# Fitting a minibinder to the C-terminal region of TonB

This site on the C-terminal region of TonB from *Moheibacter sediminis* poses a mixed chemical problem. Its strands expose isoleucine, phenylalanine and proline side chains among lysines, an arginine and acidic residues. A binder has to cover the nonpolar surface without stranding the charges around it.

Target: MIIYTIRQIQSNSDTQNEKPIIYTAIEKEAVFKGGDSKLNQYISQHLNIPESAHNFSGKVIVNFVVNEDGSVSNIEIKQTIPIELKNEIEKLFKNMPNWTPAKSEGKNVKMRKIFPVLFSGNE

Starting design, an 88-residue minibinder: RRALYELVEKGLQILRNKGIPEKEIELLRKALERFIERGRLVDPDIFIYYVEYTLNIPPDSPEGKEVYKEYQKLWEERREEYEAAISQ

In silico complex, binder last:
Amino acid sequence: MIIYTIRQIQSNSDTQNEKPIIYTAIEKEAVFKGGDSKLNQYISQHLNIPESAHNFSGKVIVNFVVNEDGSVSNIEIKQTIPIELKNEIEKLFKNMPNWTPAKSEGKNVKMRKIFPVLFSGNE
Amino acid sequence: RRALYELVEKGLQILRNKGIPEKEIELLRKALERFIERGRLVDPDIFIYYVEYTLNIPPDSPEGKEVYKEYQKLWEERREEYEAAISQ
Repeated sequence: MIIYTIRQIQSNSDTQNEKPIIYTAIEKEAVFKGGDSKLNQYISQHLNIPESAHNFSGKVIVNFVVNEDGSVSNIEIKQTIPIELKNEIEKLFKNMPNWTPAKSEGKNVKMRKIFPVLFSGNE
Repeated sequence: RRALYELVEKGLQILRNKGIPEKEIELLRKALERFIERGRLVDPDIFIYYVEYTLNIPPDSPEGKEVYKEYQKLWEERREEYEAAISQ
């Protein structure tokens, strides 16, 4: 099986066994239950657009990790966007239902996801 | 659709020209091909984030800035064609 990346695993020096690997590509990818269609639907239904950002349009790229238990962590938005919108997107992703985790060699593994959310300004 | 993969290959060539080993290029190619298979564009921001996460090259480093600028030129040359290719 192909291991496509390493985020440097900074742990205590006593880690001599497997180091955590966060994959960017893998044969059995992490998926939102119901697929991208349900993910887009979930975001559309649950994202609160704050008043300070109601005129915002553009693409917001959300970077996150799907963990072995399907939970979402390491949520990052590196673009400059209105801070209240950023907080709402991070809150939405943090509170998502668990994903189906990625698998490698029969084991659940962490996977990096990069997901663009489009804001058209006339939602 | 072939234009989207051709763009990525040109982006990977930028990295080869900067000395990135073919083993790492292949890792990045697979990640980007999966992104395209899901019906998404590899615009300059997406490309540079995959470069960061796959190759550990920060976007704000000198190398990252050069890669972004070169890829952006490729993207802008045929941007309308790429955007049309996924508008299905």

All structures and outcomes here were computed, so every statement about binding is a prediction rather than a measurement.

The starting design met the target mainly through its second and third helices and the loop between them. Each candidate carried substitutions in the binder and was compared with the working design, the best one up to that point.

## K30A/E52K

K30A/E52K was predicted to bind far worse, and no reliable complex emerged. In helix 2, Lys30 had rested against target Ile2, while Glu52 in helix 3 had formed a salt bridge with target Lys78. Putting a lysine opposite Lys78 plausibly turned attraction into repulsion, though neither substitution was tested alone.

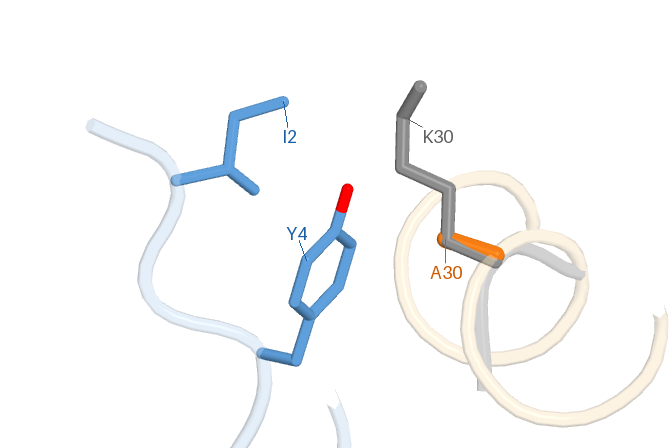
K30A laid onto the earlier pose near target Ile2 and Tyr4, with the old side chain gray, the new one orange and target residues blue. Throughout, dashed lines are the polar contacts of just the one model drawn; a bond that most other predictions lack is treated as absent in the text.

## L27A

L27A was predicted to be tolerated, with no real gain, and was not kept. Leu27 in helix 2 had lain against target Tyr4. The alanine instead touched target Ile6, as did the binder's Thr54, so the new packing may have offset the old.

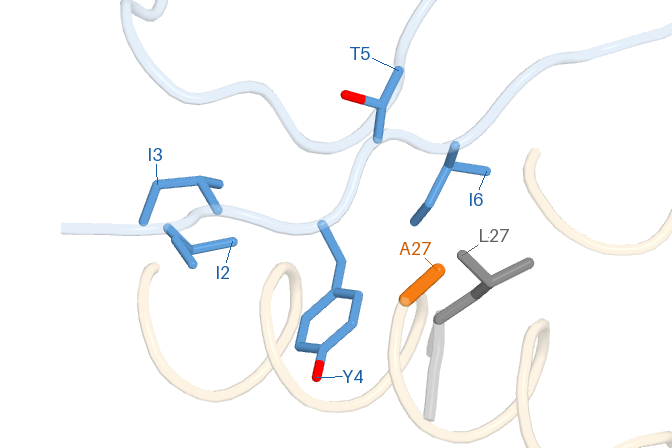
L27A beside target residues Ile2 through Ile6.

## R40W

R40W was predicted to bind better and became the working design. Arg40, in the loop between helices 2 and 3, had paired with target Asp36 and leaned on target Phe115 and Pro116. Tryptophan gave up the salt bridge but kept the packing, and its broad ring probably suited that nonpolar patch better. The binder's Phe35 also reached target Ile114, and its Tyr53 gained a hydrogen bond to target Asn63.

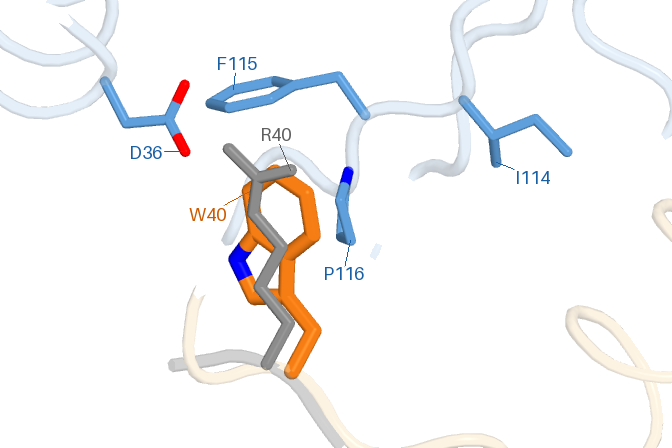
R40W with target Asp36, Ile114, Phe115 and Pro116.

## E52L/N56G

E52L/N56G was predicted to be severely damaging, leaving the binder's placement uncertain. Leucine could not replace the salt bridge from Glu52 to target Lys78. Asn56, in the loop after helix 3, had only grazed target Ile9, but glycine may have loosened that loop. Either change could have been responsible.

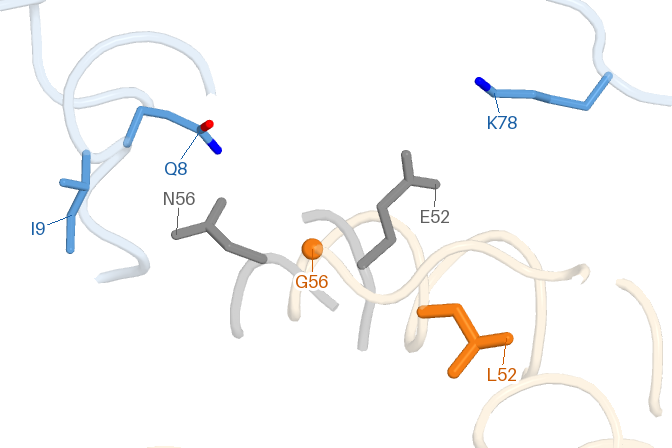
E52L/N56G near target Gln8, Ile9 and Lys78.

## P59D

P59D was predicted to be advantageous and was carried forward alongside R40W. Pro59, in the same loop as Asn56, had made no lasting contact, whereas aspartate formed a salt bridge with target Lys78. The pose shifted and the binder's Tyr53 lost its hydrogen bond to target Asn63, but additional negative charge beside the lysine apparently outweighed that loss.

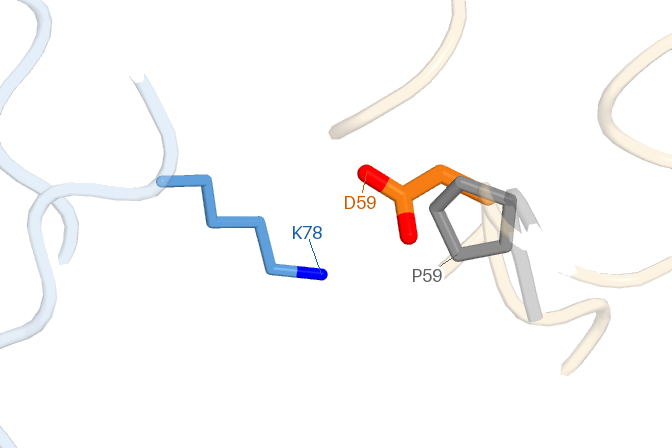
P59D beside target Lys78.

## D45T

Predicted binding was essentially unchanged by D45T, and the working design stood. Asp45 in helix 3 had only brushed target Ile61. Threonine packed against it, and in a shifted pose the binder's Tyr49 reached target Asn63, yet this extra contact brought no clear benefit.

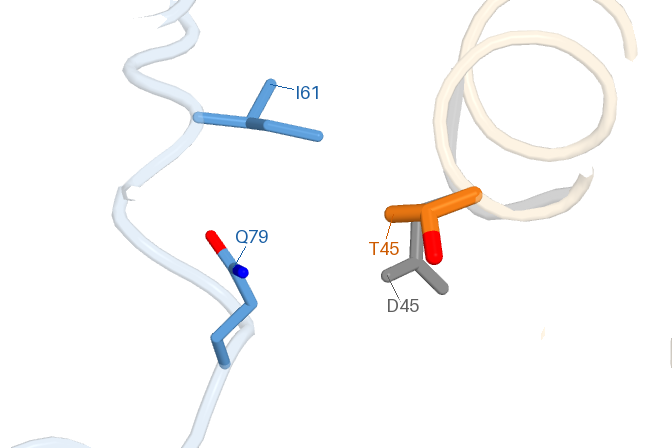
D45T near target Ile61 and Gln79.

## A31E

A31E was predicted to bind much worse, with no dependable pose. Ala31 in helix 2 had sat in light contact with target Thr24 and Ala25. That close approach probably left too little room, or too little water, for a long charged side chain.

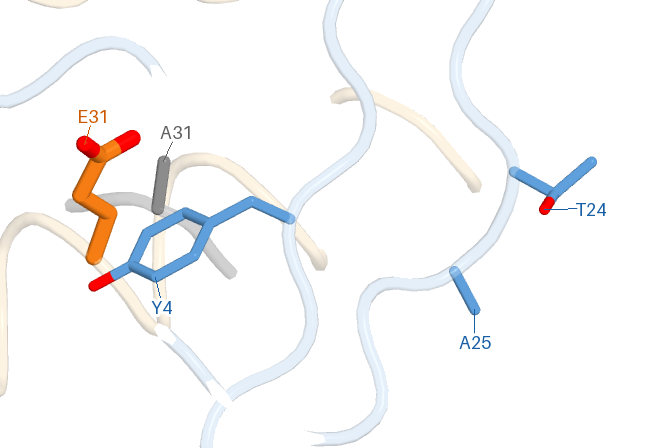
A31E with target Tyr4, Thr24 and Ala25.

## R38E/Y53W

The pair R38E/Y53W was predicted to be highly damaging and gave no convincing complex. Arg38 in helix 2 had paired with target Asp36, despite lying near target Lys113. Tyr53 in helix 3 had packed against target Asn63, Arg112 and Ile114 and hydrogen-bonded to target Glu76. Glutamate may have repelled Asp36, or the bulkier tryptophan may have fitted poorly; the two effects could not be separated.

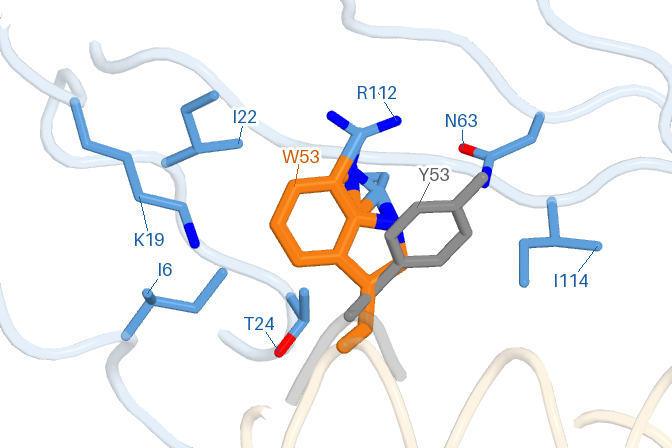
Y53W among target residues including Thr24, Asn63, Arg112 and Ile114.

## F35L

F35L was predicted to bind far worse, and the binder could no longer be placed with confidence. Phe35 in helix 2 had covered target Ile114 and Pro116. Leucine is also hydrophobic, so the reach and flat face of the ring seem to have mattered.

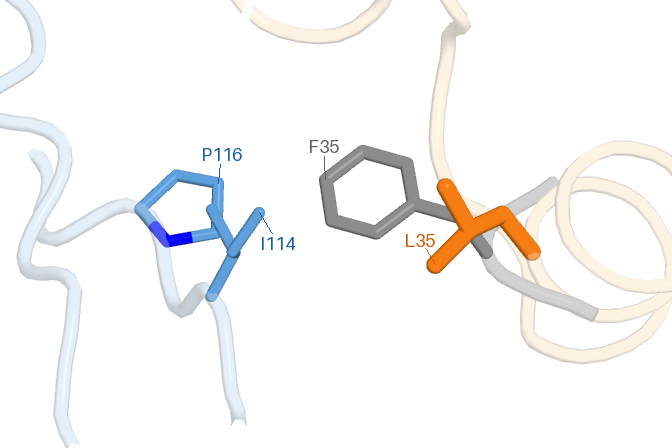
F35L against target Ile114 and Pro116.

## E24D/T54V

E24D/T54V was predicted to bind worse. Neither acid at position 24 in helix 2 held a contact with the target. In helix 3, Thr54 had hydrogen-bonded to target Thr24, which valine, similar in shape but lacking a hydroxyl, only skimmed. That loss was the likelier cause, though it was not isolated. New links from the binder's Arg38 to target Glu29 and from its Tyr53 to target Asn63 did not compensate.

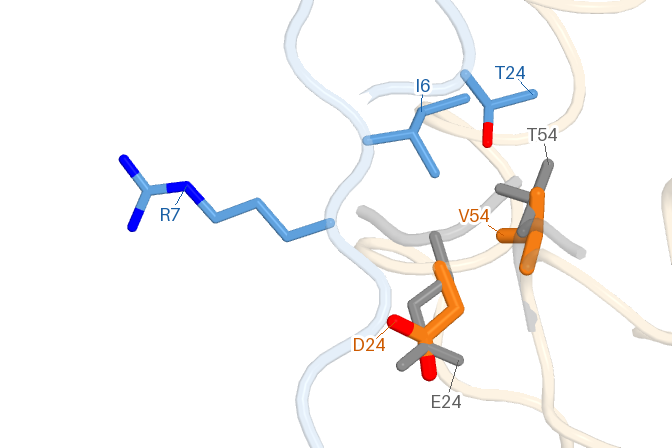
E24D/T54V near target Ile6, Arg7 and Thr24.

## D45N/Y50R

A large loss in binding was predicted for D45N/Y50R, with no trustworthy pose. Both positions lay in helix 3, where Asp45 had grazed target Ile61 and Tyr50 had packed against target Ile114. Since position 45 had accepted threonine, suspicion fell mainly on replacing an aromatic ring with a charge over nonpolar surface.

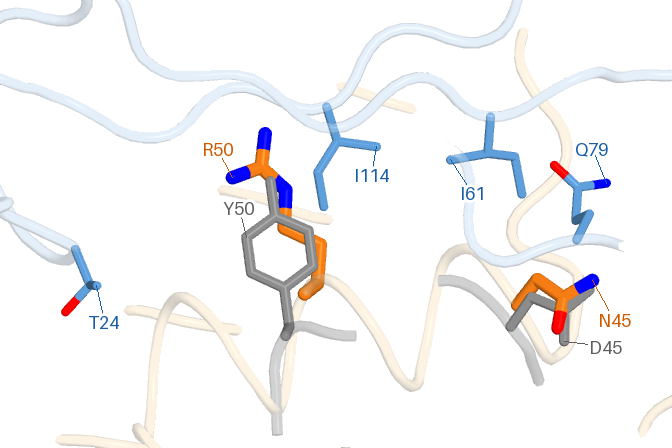
D45N/Y50R with target Thr24, Ile61, Gln79 and Ile114.

## E24Q

E24Q was predicted to be neutral and was not adopted. Like the binder's Glu24, the glutamine made no persistent contact, which suggested that the charge at this helix 2 position mattered little.

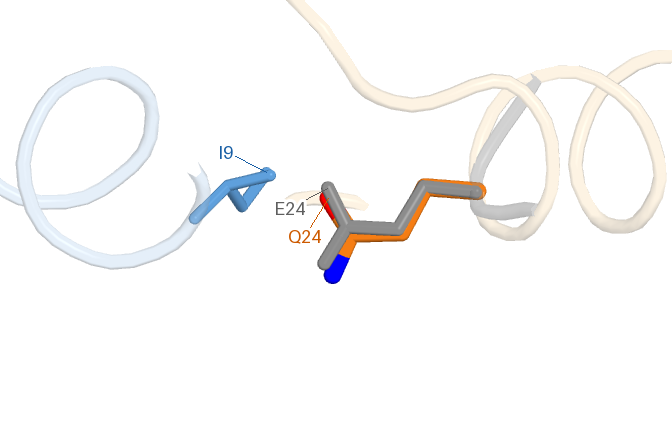
E24Q near target Ile9, with the old binder laid onto the new pose.

## A31Q/I46L

A31Q/I46L was predicted to be very damaging, and the complex was poorly defined. Glutamine, like glutamate earlier, put a long side chain where Ala31 had approached target Thr24 and Ala25, so size was a plausible common cause. Leucine may also have disturbed the fit that Ile46 in helix 3 had made with target Ile61.

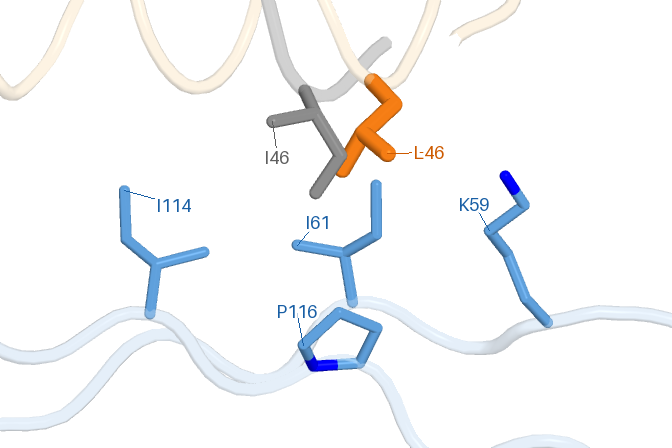
I46L among target Lys59, Ile61, Ile114 and Pro116.

## T54L

On its own, T54L was predicted to bind far worse, without a credible pose. Leucine removed the hydrogen bond from the binder's Thr54 to target Thr24 and added bulk. Together with the milder loss in the valine candidate, this suggested that both the hydroxyl and the small size counted.

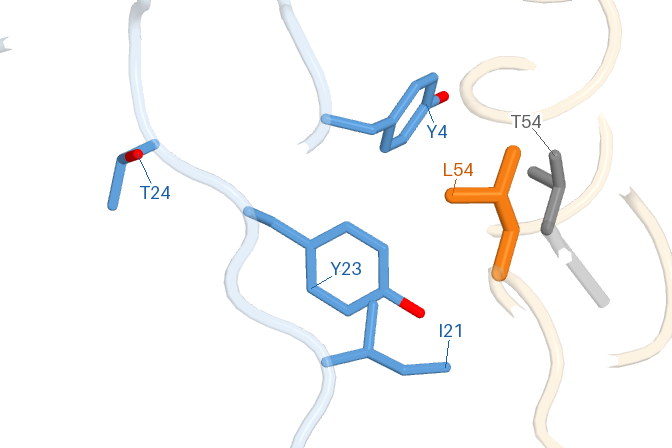
T54L with target Tyr4, Ile21, Tyr23 and Thr24.

## Y53D

Y53D was predicted to be strongly damaging and left the docking unresolved. Aspartate was too short to reproduce the packing of Tyr53 across target Asn63, Arg112 and Ile114. It also brought negative charge toward target Glu76, formerly a hydrogen-bond partner, which may have added to the loss.

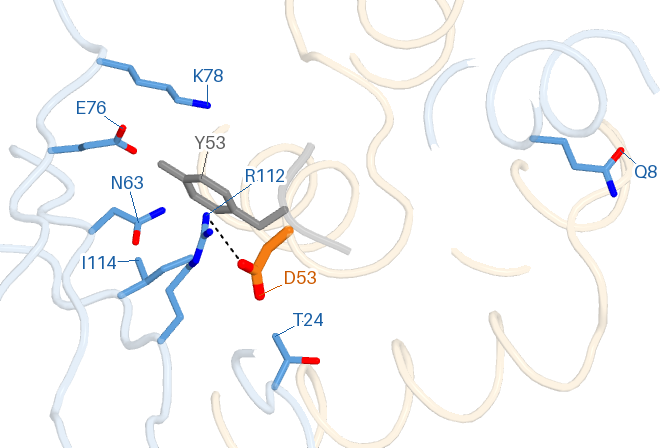
Y53D among target residues including Asn63, Glu76, Arg112 and Ile114.

## I25L/R34N

I25L/R34N was predicted to bind better and joined the working design. Position 25 in helix 2 had no steady target contact before or after. Further along that helix, Arg34 had hydrogen-bonded to the backbone of target Ile26 and had both packed and formed a salt bridge with target Glu29. In a shifted pose, asparagine retained only a hydrogen bond to Glu29. These contacts did not explain the gain, and neither substitution could be credited alone.

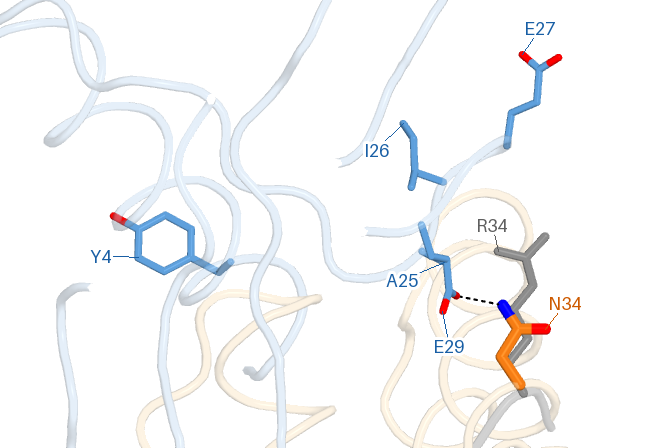
R34N near target Tyr4, Ala25, Ile26, Glu27 and Glu29.

## Y49D

Y49D was predicted to bind much worse. Tyr49 in helix 3 had packed against target Ile61 and Lys78. Aspartate formed a salt bridge with Lys78, but the packing disappeared and the pose moved. With the binder's Glu52 and Asp59 already serving that lysine, another acid was probably a poor trade for the ring.

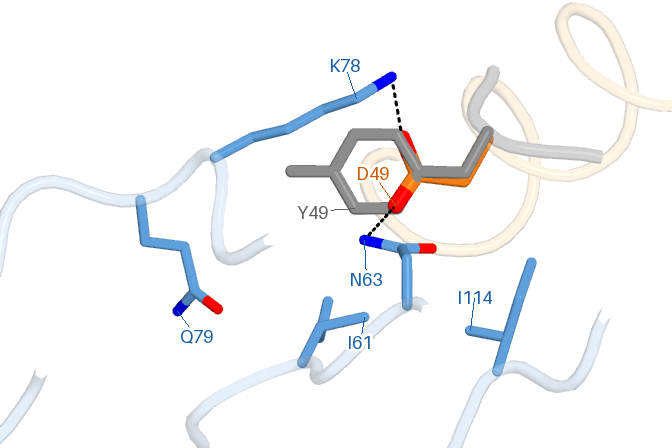
Y49D with target Ile61, Asn63, Lys78, Gln79 and Ile114.

## I25L/R34N/R40W/P59D

The best design overall carried I25L/R34N/R40W/P59D. It was predicted to bind far better than the starting design, and its interface was modelled with confidence.

Final design: RRALYELVEKGLQILRNKGIPEKELELLRKALENFIERGWLVDPDIFIYYVEYTLNIPDDSPEGKEVYKEYQKLWEERREEYEAAISQ

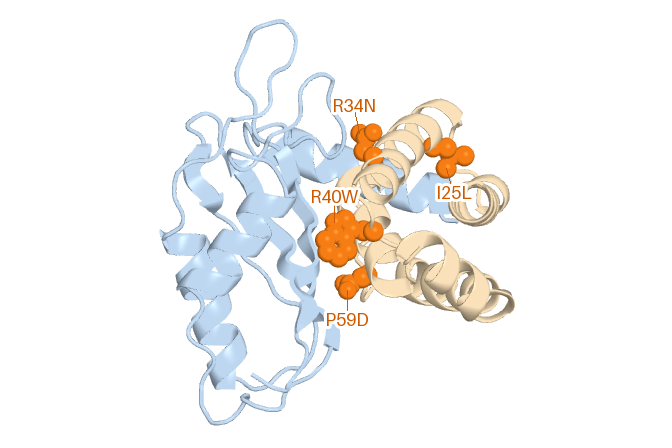
The whole final complex, with the target pale blue, the binder pale orange and side chains that differ from the start as orange spheres.

## What the target wants from a binder

The predictions favored aromatic cover for the target's strands. In the final binder, Phe35 lay over target Ile114 and Pro116, Trp40 over Pro116 and Leu118, Tyr49 over Ile61 and Lys78, and Tyr53 over Asn63, Arg112 and Ile114. Single substitutions supported the rings at all four positions. The binder's Tyr50, on target Ile114, and Ile46, on target Ile61, also looked worth keeping, although each was changed only as part of a pair.

Around that core, the predictions favored acids at binder positions 52 and 59 facing target Lys78, with the cleaner evidence at 59. Near target Thr24, they favored a small residue at binder position 31 and a small hydrogen-bonding one at 54. The binder's Asn34, Arg38 and Asp43 supplied polar partners for target Glu29, Asp36 and Lys59, respectively, but their individual value was not established. Binder positions 24, 27 and 45 each tolerated a change.

The changes to avoid, by these predictions, were added bulk at 31 or 54, a smaller hydrophobe at 35, loss of the acid at 52, and charges in place of the interface tyrosines, even where a new salt bridge could form.